# Editing a helical minibinder against Avd

A leucine flanked by acidic residues marks the binding site on Avd, a diversity-generating retroelement protein from Synergistales. The site is mostly helical, with nonpolar side chains lying close to aspartates and glutamates.

Target sequence: MAPLLLQDKLRRLSAYQRGTLLQFPRTERHSLCQDIRLTTRNLQRLVSRCKKRYYKKTTLEDLDIELDLLRELVSESFESKLINVHKYEVWSRYINEIGKMIGGWIRSTKNSG

Starting binder, 82 residues: MSKEEKIEKLIRKILVIFLRNRAEELDKNSPEYKMYKAVVEDLESGKGSLIDEIVKEVENSDDPAARRAIKLARKLLKKLKQ

Folding the sequences together gives this model.
Amino acid sequence: MAPLLLQDKLRRLSAYQRGTLLQFPRTERHSLCQDIRLTTRNLQRLVSRCKKRYYKKTTLEDLDIELDLLRELVSESFESKLINVHKYEVWSRYINEIGKMIGGWIRSTKNSG
Amino acid sequence: MSKEEKIEKLIRKILVIFLRNRAEELDKNSPEYKMYKAVVEDLESGKGSLIDEIVKEVENSDDPAARRAIKLARKLLKKLKQ
């Protein structure tokens, strides 16, 4: 089931992020860290909305946008030297896997007609 | 593609989706629908003459996801241009 797999992957991403964000300096707690946490929370909310029997195609598009925002925040963290290349690659892998699931879900809803 | 270009493309994507959502509630024969469709086509072609006006419409809308997305994307872009 695509929604259950996506929700599980998001839980794993969130756990990875909590450990990684603890290593960010305190000066980032009310800026980049907060933006990352809020973006991930929004991803979780959007996935829950997509699981409901009635949802709009635009909810999946909003989910895709929110993931792109997270990707750019992770890129900013790397360019600001807040994470090393290994953490950037692991974090990006989570994001890419989720993106493939979202893309597949979007394609399946277009073909339901 | 540069980080700046990626964020500018993301801003355009946010605006396109916002306008399409609003257009879905309109009569396809209405002047409002036709205007939204034309603006979407301009955004998708890379034109940006109305971006600031559309951002204001997003910021004043009752769509909290779009408001947050555009606010964050613009914050990221502003940091790069400083």
């Amino acid at each position: 089931m695509a929604p259950l797999l996506l929700q599980d992957k998001l839980r794993r991403l969130s756990a990875y992020q909590r450990g990684t964000l603890l290593q960010f300096p305190r000066t980032e707690r009310h800026s980049l860290c907060q933006d990352i946490r809020l973006t991930t929370r929004n991803l979780q909310r959007l996935v829950s909305r997509c699981k409901k029997r009635y949802y709009k195609k635009t909810t999946l598009e909003d989910l895709d946008i929110e993931l792109d925002l997270l990707r750019e925040l992770v890129s900013e963290s790397f360019e600001s030297k807040l994470i090393n290349v290994h953490k950037y690659e692991v974090w990006s892998r989570y994001i890419n896997e989720i993106g493939k699931m979202i893309g597949g879900w979007i394609r399946s809803t277009k073909n339901s007609g | 593609m540069s980080k700046e270009e990626k964020i500018e493309k993301l801003i355009r994507k946010i605006l396109v989706i916002f306008l399409r959502n609003r257009a879905e509630e309109l009569d396809k024969n209405s002047p409002e629908y036709k205007m939204y469709k034309a603006v979407v086509e301009d955004l998708e072609s890379g034109k940006g003459s109305l971006i600031d006006e559309i951002v204001k419409e997003v910021e004043n809308s009752d769509d909290p996801a779009a408001r947050r997305a555009i606010k964050l994307a613009r914050k990221l872009l502003k940091k790069l241009k400083q």

All structures and binding effects described here are computed predictions, and none is a measurement.

That leucine, target L69, forms a nonpolar patch with I65 and L73. The binder covers it with L10, I14 and I17 from helix 1 and L72 and L76 from helix 4. Around them, binder K3, K13, R68 and K75 meet acidic target residues. Each variant is made from and compared with the baseline, the best design so far.

## Variant 1: L72F

Binder L72, in helix 4, rests against target D35, L69 and L73. With phenylalanine in its place, predicted binding is weaker, and the starting design remains the baseline. The variant cannot be placed reliably on the target, so its contacts are unknown. The rigid ring may fit poorly where leucine sits.

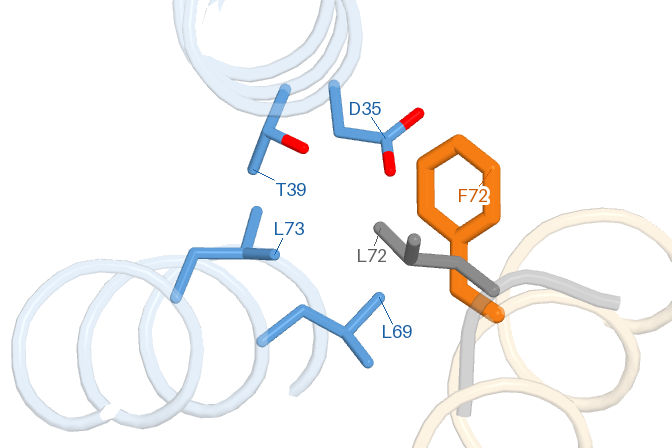
L72F beside target D35, T39, L69 and L73, with the old side chain gray, the new one orange and target residues blue. Each close-up shows one of several predicted models, with close polar atoms joined by dashes; only those that persist from model to model count as bonds in the text.

## Variant 2: K3R

Near the start of helix 1, binder K3 hydrogen-bonds to target S75 and the backbone of E72, and lies against E76. Arginine makes predicted binding much stronger, and K3R enters the baseline.

R3 keeps the backbone hydrogen bond and forms salt bridges with target E72, E76 and E79. Since the charge is unchanged, the likely advantage is geometric: arginine's longer reach and broad guanidinium group can engage neighboring carboxylates together.

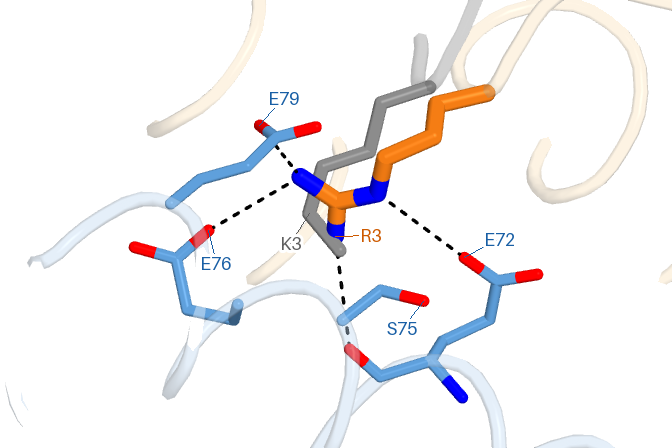
K3R with target E72, S75, E76 and E79.

## Variant 3: I17V/A73G

Binder I17, in helix 1, contacts target E61 and I65, while binder A73, in helix 4, only grazes target L69. Predicted binding is about the same, and neither edit is kept. V17 retains isoleucine's partners and G73 remains marginal, suggesting that the removed methyl groups contribute little.

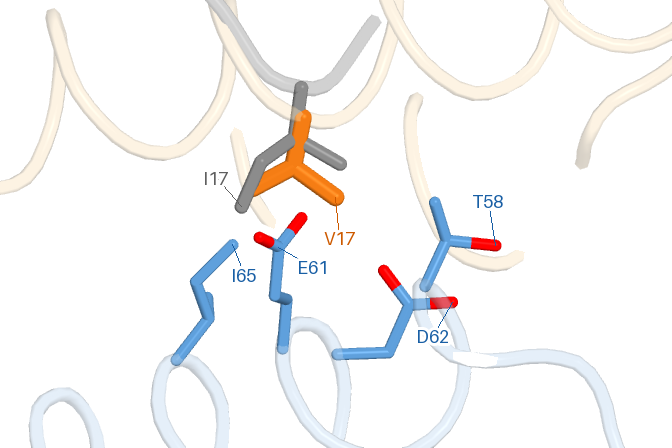
I17V with target T58, E61, D62 and I65.

## Variant 4: R3K/R68N

Binder R3 engages the target's glutamate cluster of E72, E76 and E79. In helix 4, binder R68 pairs with target E66, hydrogen-bonds to T39 and the D35 backbone, and touches L38. The calculation strongly disfavors the double edit, so both arginines stay.

K3 holds only target S75 and E79, and N68 only L38. Lost polar contacts on both helices probably matter, though their shares cannot be separated here.

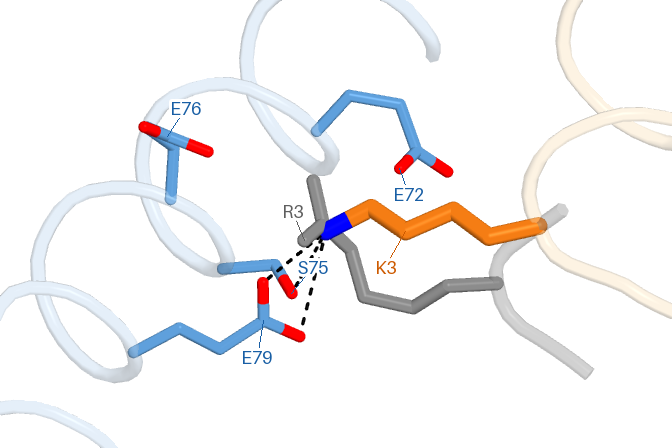
R3K with target E72, S75, E76 and E79.

## Variant 5: K71R/K79R

Both lysines belong to binder helix 4. K71 has no consistent partner on the target, and K79 just brushes target E76. Predicted binding is stronger, and both edits join the baseline.

R79 forms salt bridges with target E28 and E76, whereas R71 still lacks a partner. Elsewhere, binder E24 pairs with target K57. The new reach of R79 is a plausible explanation, but neither edit is tested alone.

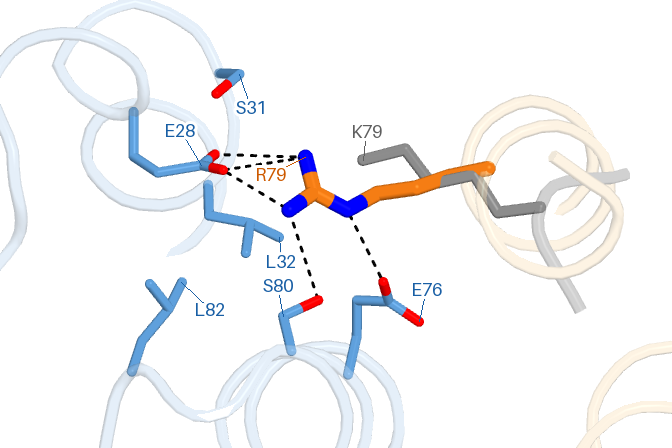
K79R with target E28, S31, L32, E76, S80 and L82.

## Variant 6: R3E/K13L

In helix 1, binder R3 faces the glutamate cluster and binder K13 bridges target D64 and D68. This variant is heavily disfavored by the calculation and is set aside.

E3 puts a negative charge near target E72, and L13 makes only glancing contact with target I65. Repulsion at one position and lost salt bridges at both probably combine.

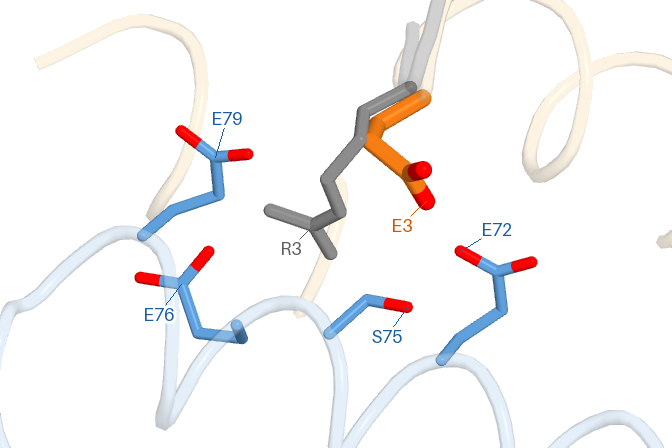
R3E with target E72, S75, E76 and E79.

## Variant 7: K6R/R68L

Binder K6, in helix 1, scarcely reaches target E72, while binder R68 bonds to target T39 and E66. Predicted binding is much weaker, leaving the baseline unchanged. No dependable bound structure emerges. Leucine cannot replace the polar contacts of R68, which may explain the loss, although K6R could contribute.

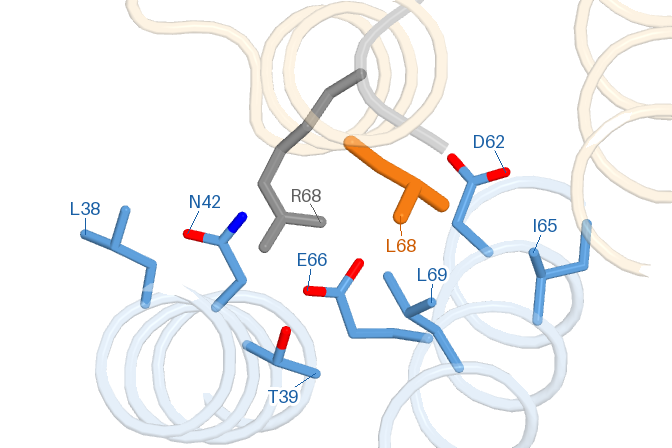
R68L with target L38, T39, N42, D62, I65, E66 and L69.

## Variant 8: R3F/K13Q

These edits replace binder R3, at the glutamate cluster, and binder K13, at target D64 and D68. The calculation strongly disfavors the pair, and neither is retained. The binder's placement is uncertain, but removing positive charge from helix 1 plausibly reduces its attraction to this acidic surface.

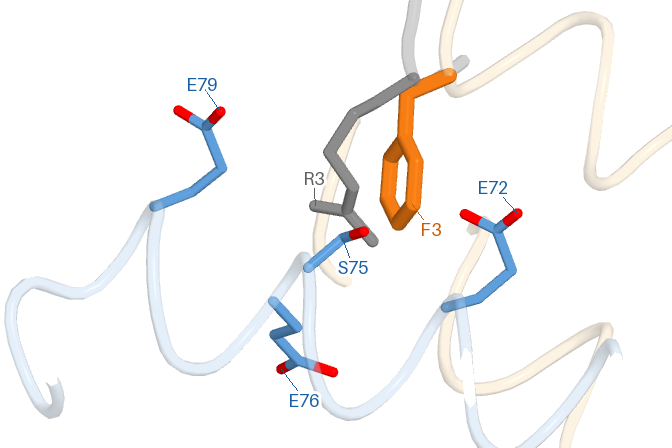
R3F with target E72, S75, E76 and E79.

## Variant 9: R3K

Binder R3, paired with target E72, E76 and E79, now reverts to lysine with no accompanying edit. Predicted binding is weaker, so arginine stays.

K3 hydrogen-bonds to target S75 and the E72 backbone, but keeps a salt bridge only with E72. As in variant 2, charge alone seems insufficient to span the cluster.

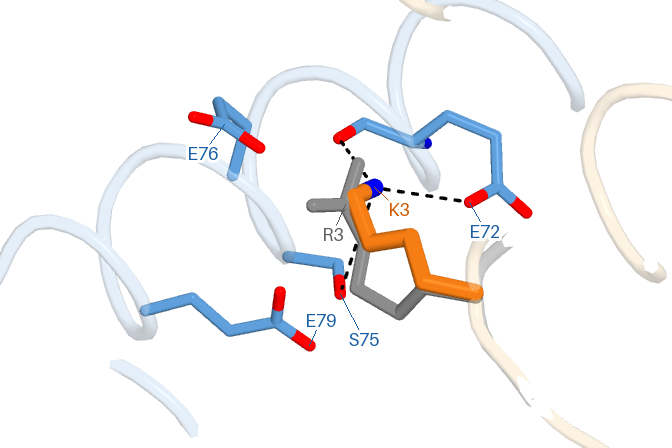
R3K beside target E72, S75, E76 and E79.

## Variant 10: L72S

Serine replaces binder L72, which lies against target D35, L69 and L73. The edit is disfavored by the calculation and is dropped.

S72 touches only target L69, probably leaving the nonpolar patch poorly covered. Taken with L72F, this suggests a position suited to a medium-sized aliphatic side chain.

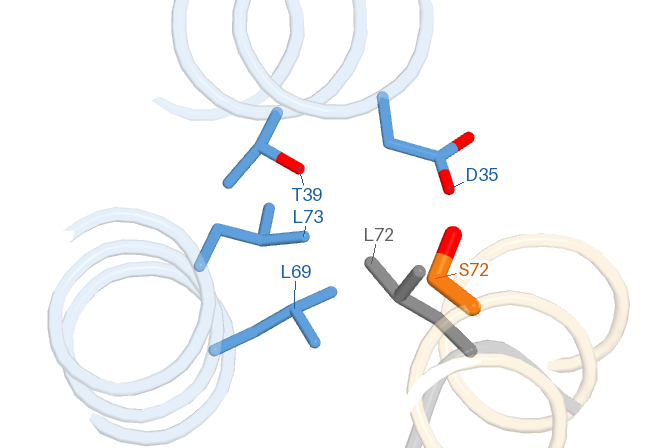
L72S with target D35, T39, L69 and L73.

## Variant 11: R3Y/A69V

Binder R3 bridges the glutamate cluster, and binder A69, in helix 4, lightly touches target I65 and L69. With both changed, predicted binding is far weaker, and the baseline stands.

Y3 hydrogen-bonds to target E76 and the E72 backbone but forms no salt bridges. V69 fits more closely against target I65 and L69. Any benefit from that packing appears too small to offset the lost charge.

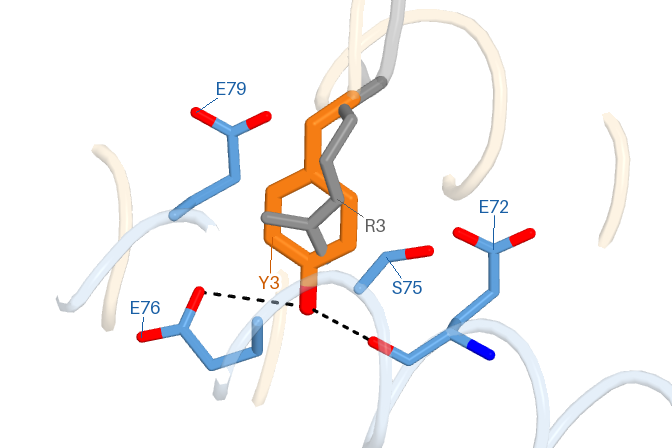
R3Y with target E72, S75, E76 and E79.

## Variant 12: I7Q/L76W

Binder I7, in helix 1, leans on target E72, and binder L76, in helix 4, meets target E72, L73 and E76. The combination is strongly disfavored by the calculation and is not carried forward.

There is no trustworthy model of its contacts. Tryptophan may crowd the interface, glutamine may spoil nonpolar packing, or both.

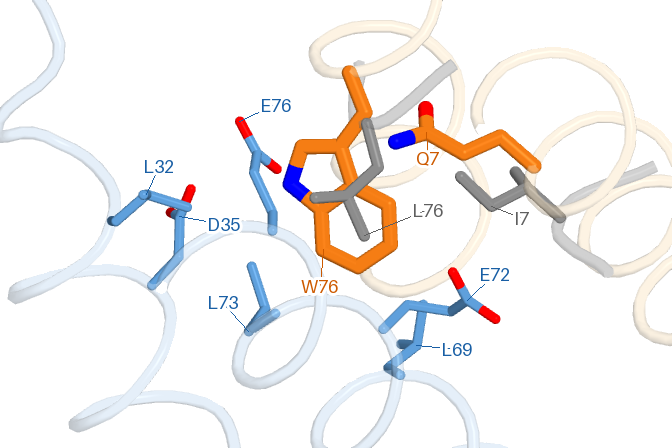
L76W and I7Q with target L32, D35, L69, E72, L73 and E76.

## Variant 13: R3K/L72E

Binder R3 sits at the glutamate cluster, and binder L72 contacts target D35, L69 and L73. Much weaker predicted binding follows, and both edits are discarded.

The complex cannot be modelled with confidence. The loss exceeds that of R3K alone on the same baseline, implicating L72E as well. A carboxylate would be expected to sit badly between the target's leucines and D35.

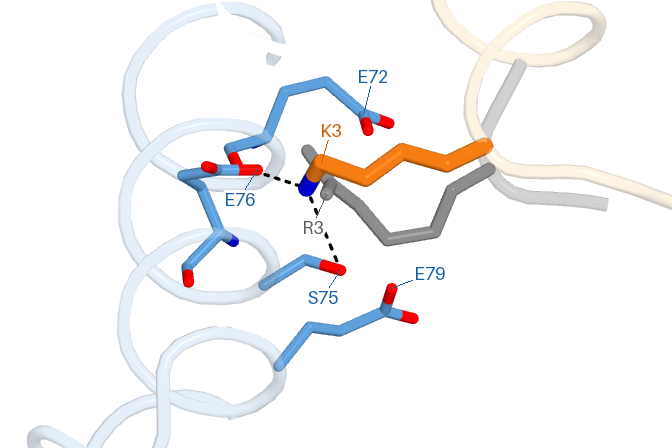
R3K among target E72, S75, E76 and E79.

## Variant 14: R3Y

Tyrosine replaces binder R3, the partner of target E72, E76 and E79, this time as a single edit. The calculation strongly disfavors it, and R3 remains.

Y3 lies against target E72, S75 and E76 and makes the same hydrogen bonds as in variant 11. R3Y thus produces a large predicted loss without A69V, apparently because packing and neutral hydrogen bonds cannot substitute for salt bridges here.

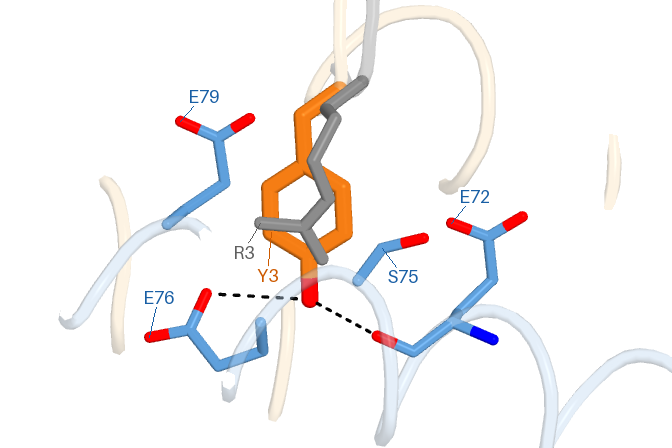
R3Y beside target E72, S75, E76 and E79.

## Variant 15: I17K/A66K

Binder I17 rests on target E61 and I65, while binder A66, in helix 4, makes no lasting target contact. The pair is favored by the calculation and becomes part of the baseline.

K17 preserves the packing against E61 and I65, and K66 forms a salt bridge with target D62 while touching I65. Binder N21 gains a hydrogen bond to target E61, although binder D63 now approaches the like-charged target D62. Lysine plausibly suits this border because its hydrocarbon stem can cover nonpolar surface while its charged tip lies near acids. Neither edit can be credited alone.

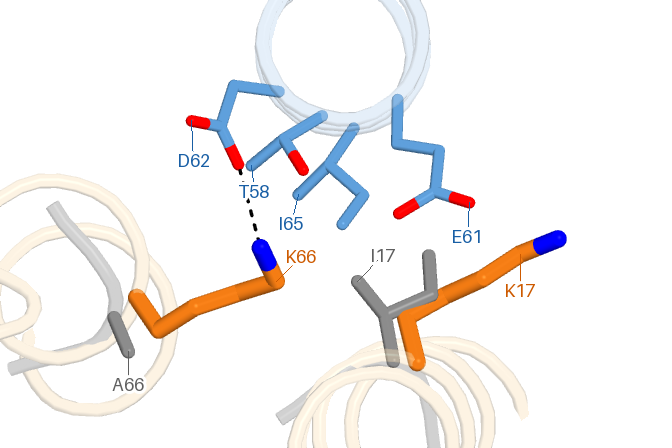
I17K and A66K with target T58, E61, D62 and I65.

## Variant 16: K13Q/A73E

Binder K13 pairs with target D64 and D68, and binder A73 skims target L69. Predicted binding becomes much weaker, so the baseline is kept.

The bound arrangement is unresolved. Glutamine cannot form lysine's salt bridges, and glutamate may bring charge too near the nonpolar patch. Either could be responsible.

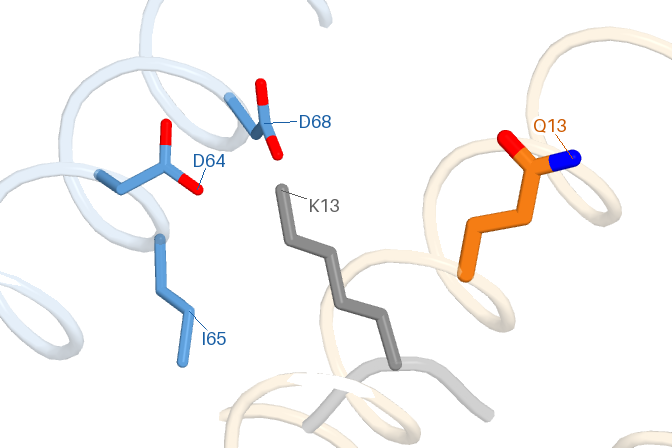
K13Q, laid onto the earlier design's pose, with target D64, I65 and D68.

## Variant 17: L76A

Alanine replaces binder L76, which nestles against target E72, L73 and E76. The calculation disfavors the edit, and leucine is retained.

A76 hardly reaches target L73 and E76, and binder L72 also loses contact with target L73. Leucine probably fills a space that alanine leaves open, though variant 12 gives no support for a much larger residue.

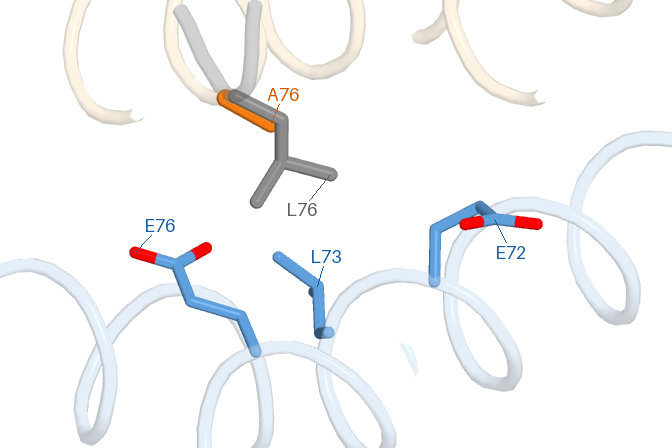
L76A with target E72, L73 and E76.

## The resulting design: K3R/I17K/A66K/K71R/K79R

Variant 15 is the best design overall, with a confidently modelled interface and much stronger predicted binding than the start.

Final sequence: MSREEKIEKLIRKILVKFLRNRAEELDKNSPEYKMYKAVVEDLESGKGSLIDEIVKEVENSDDPAKRRAIRLARKLLKRLKQ

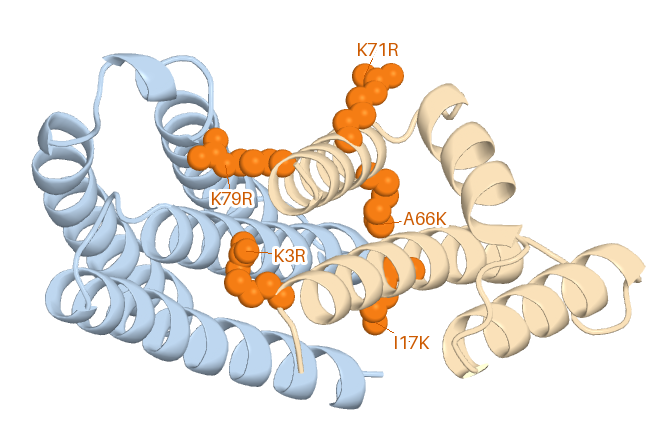
The whole final complex, with the target pale blue, the binder pale orange and side chains that differ from the start as orange spheres.

## What Avd wants from a binder

The predictions favor a nonpolar center bordered by long, positively charged side chains. Binder L10, I14, L72 and L76 cover target I65, L69 and L73. Leucine is preferred to phenylalanine or serine at binder position 72, and to alanine at 76. The roles of L10 and I14 rest on modelled contacts alone.

At the border, the clearest preference is for arginine at binder position 3, where lysine is less favored and tyrosine much less. In the final model, R3 pairs with target E76, hydrogen-bonds to S75 and touches E79. The favored design also sets binder K13 against target D64 and D68, K66 against D62, R68 against T39 and E66, and R79 against E28 and E76, though those binder positions are only ever edited alongside others.

The calculations argue against neutralizing or reversing the positive charges that face the target's acids, placing polar or acidic groups over its leucines, and exchanging the binder's L72 or L76 for much smaller or bulkier residues.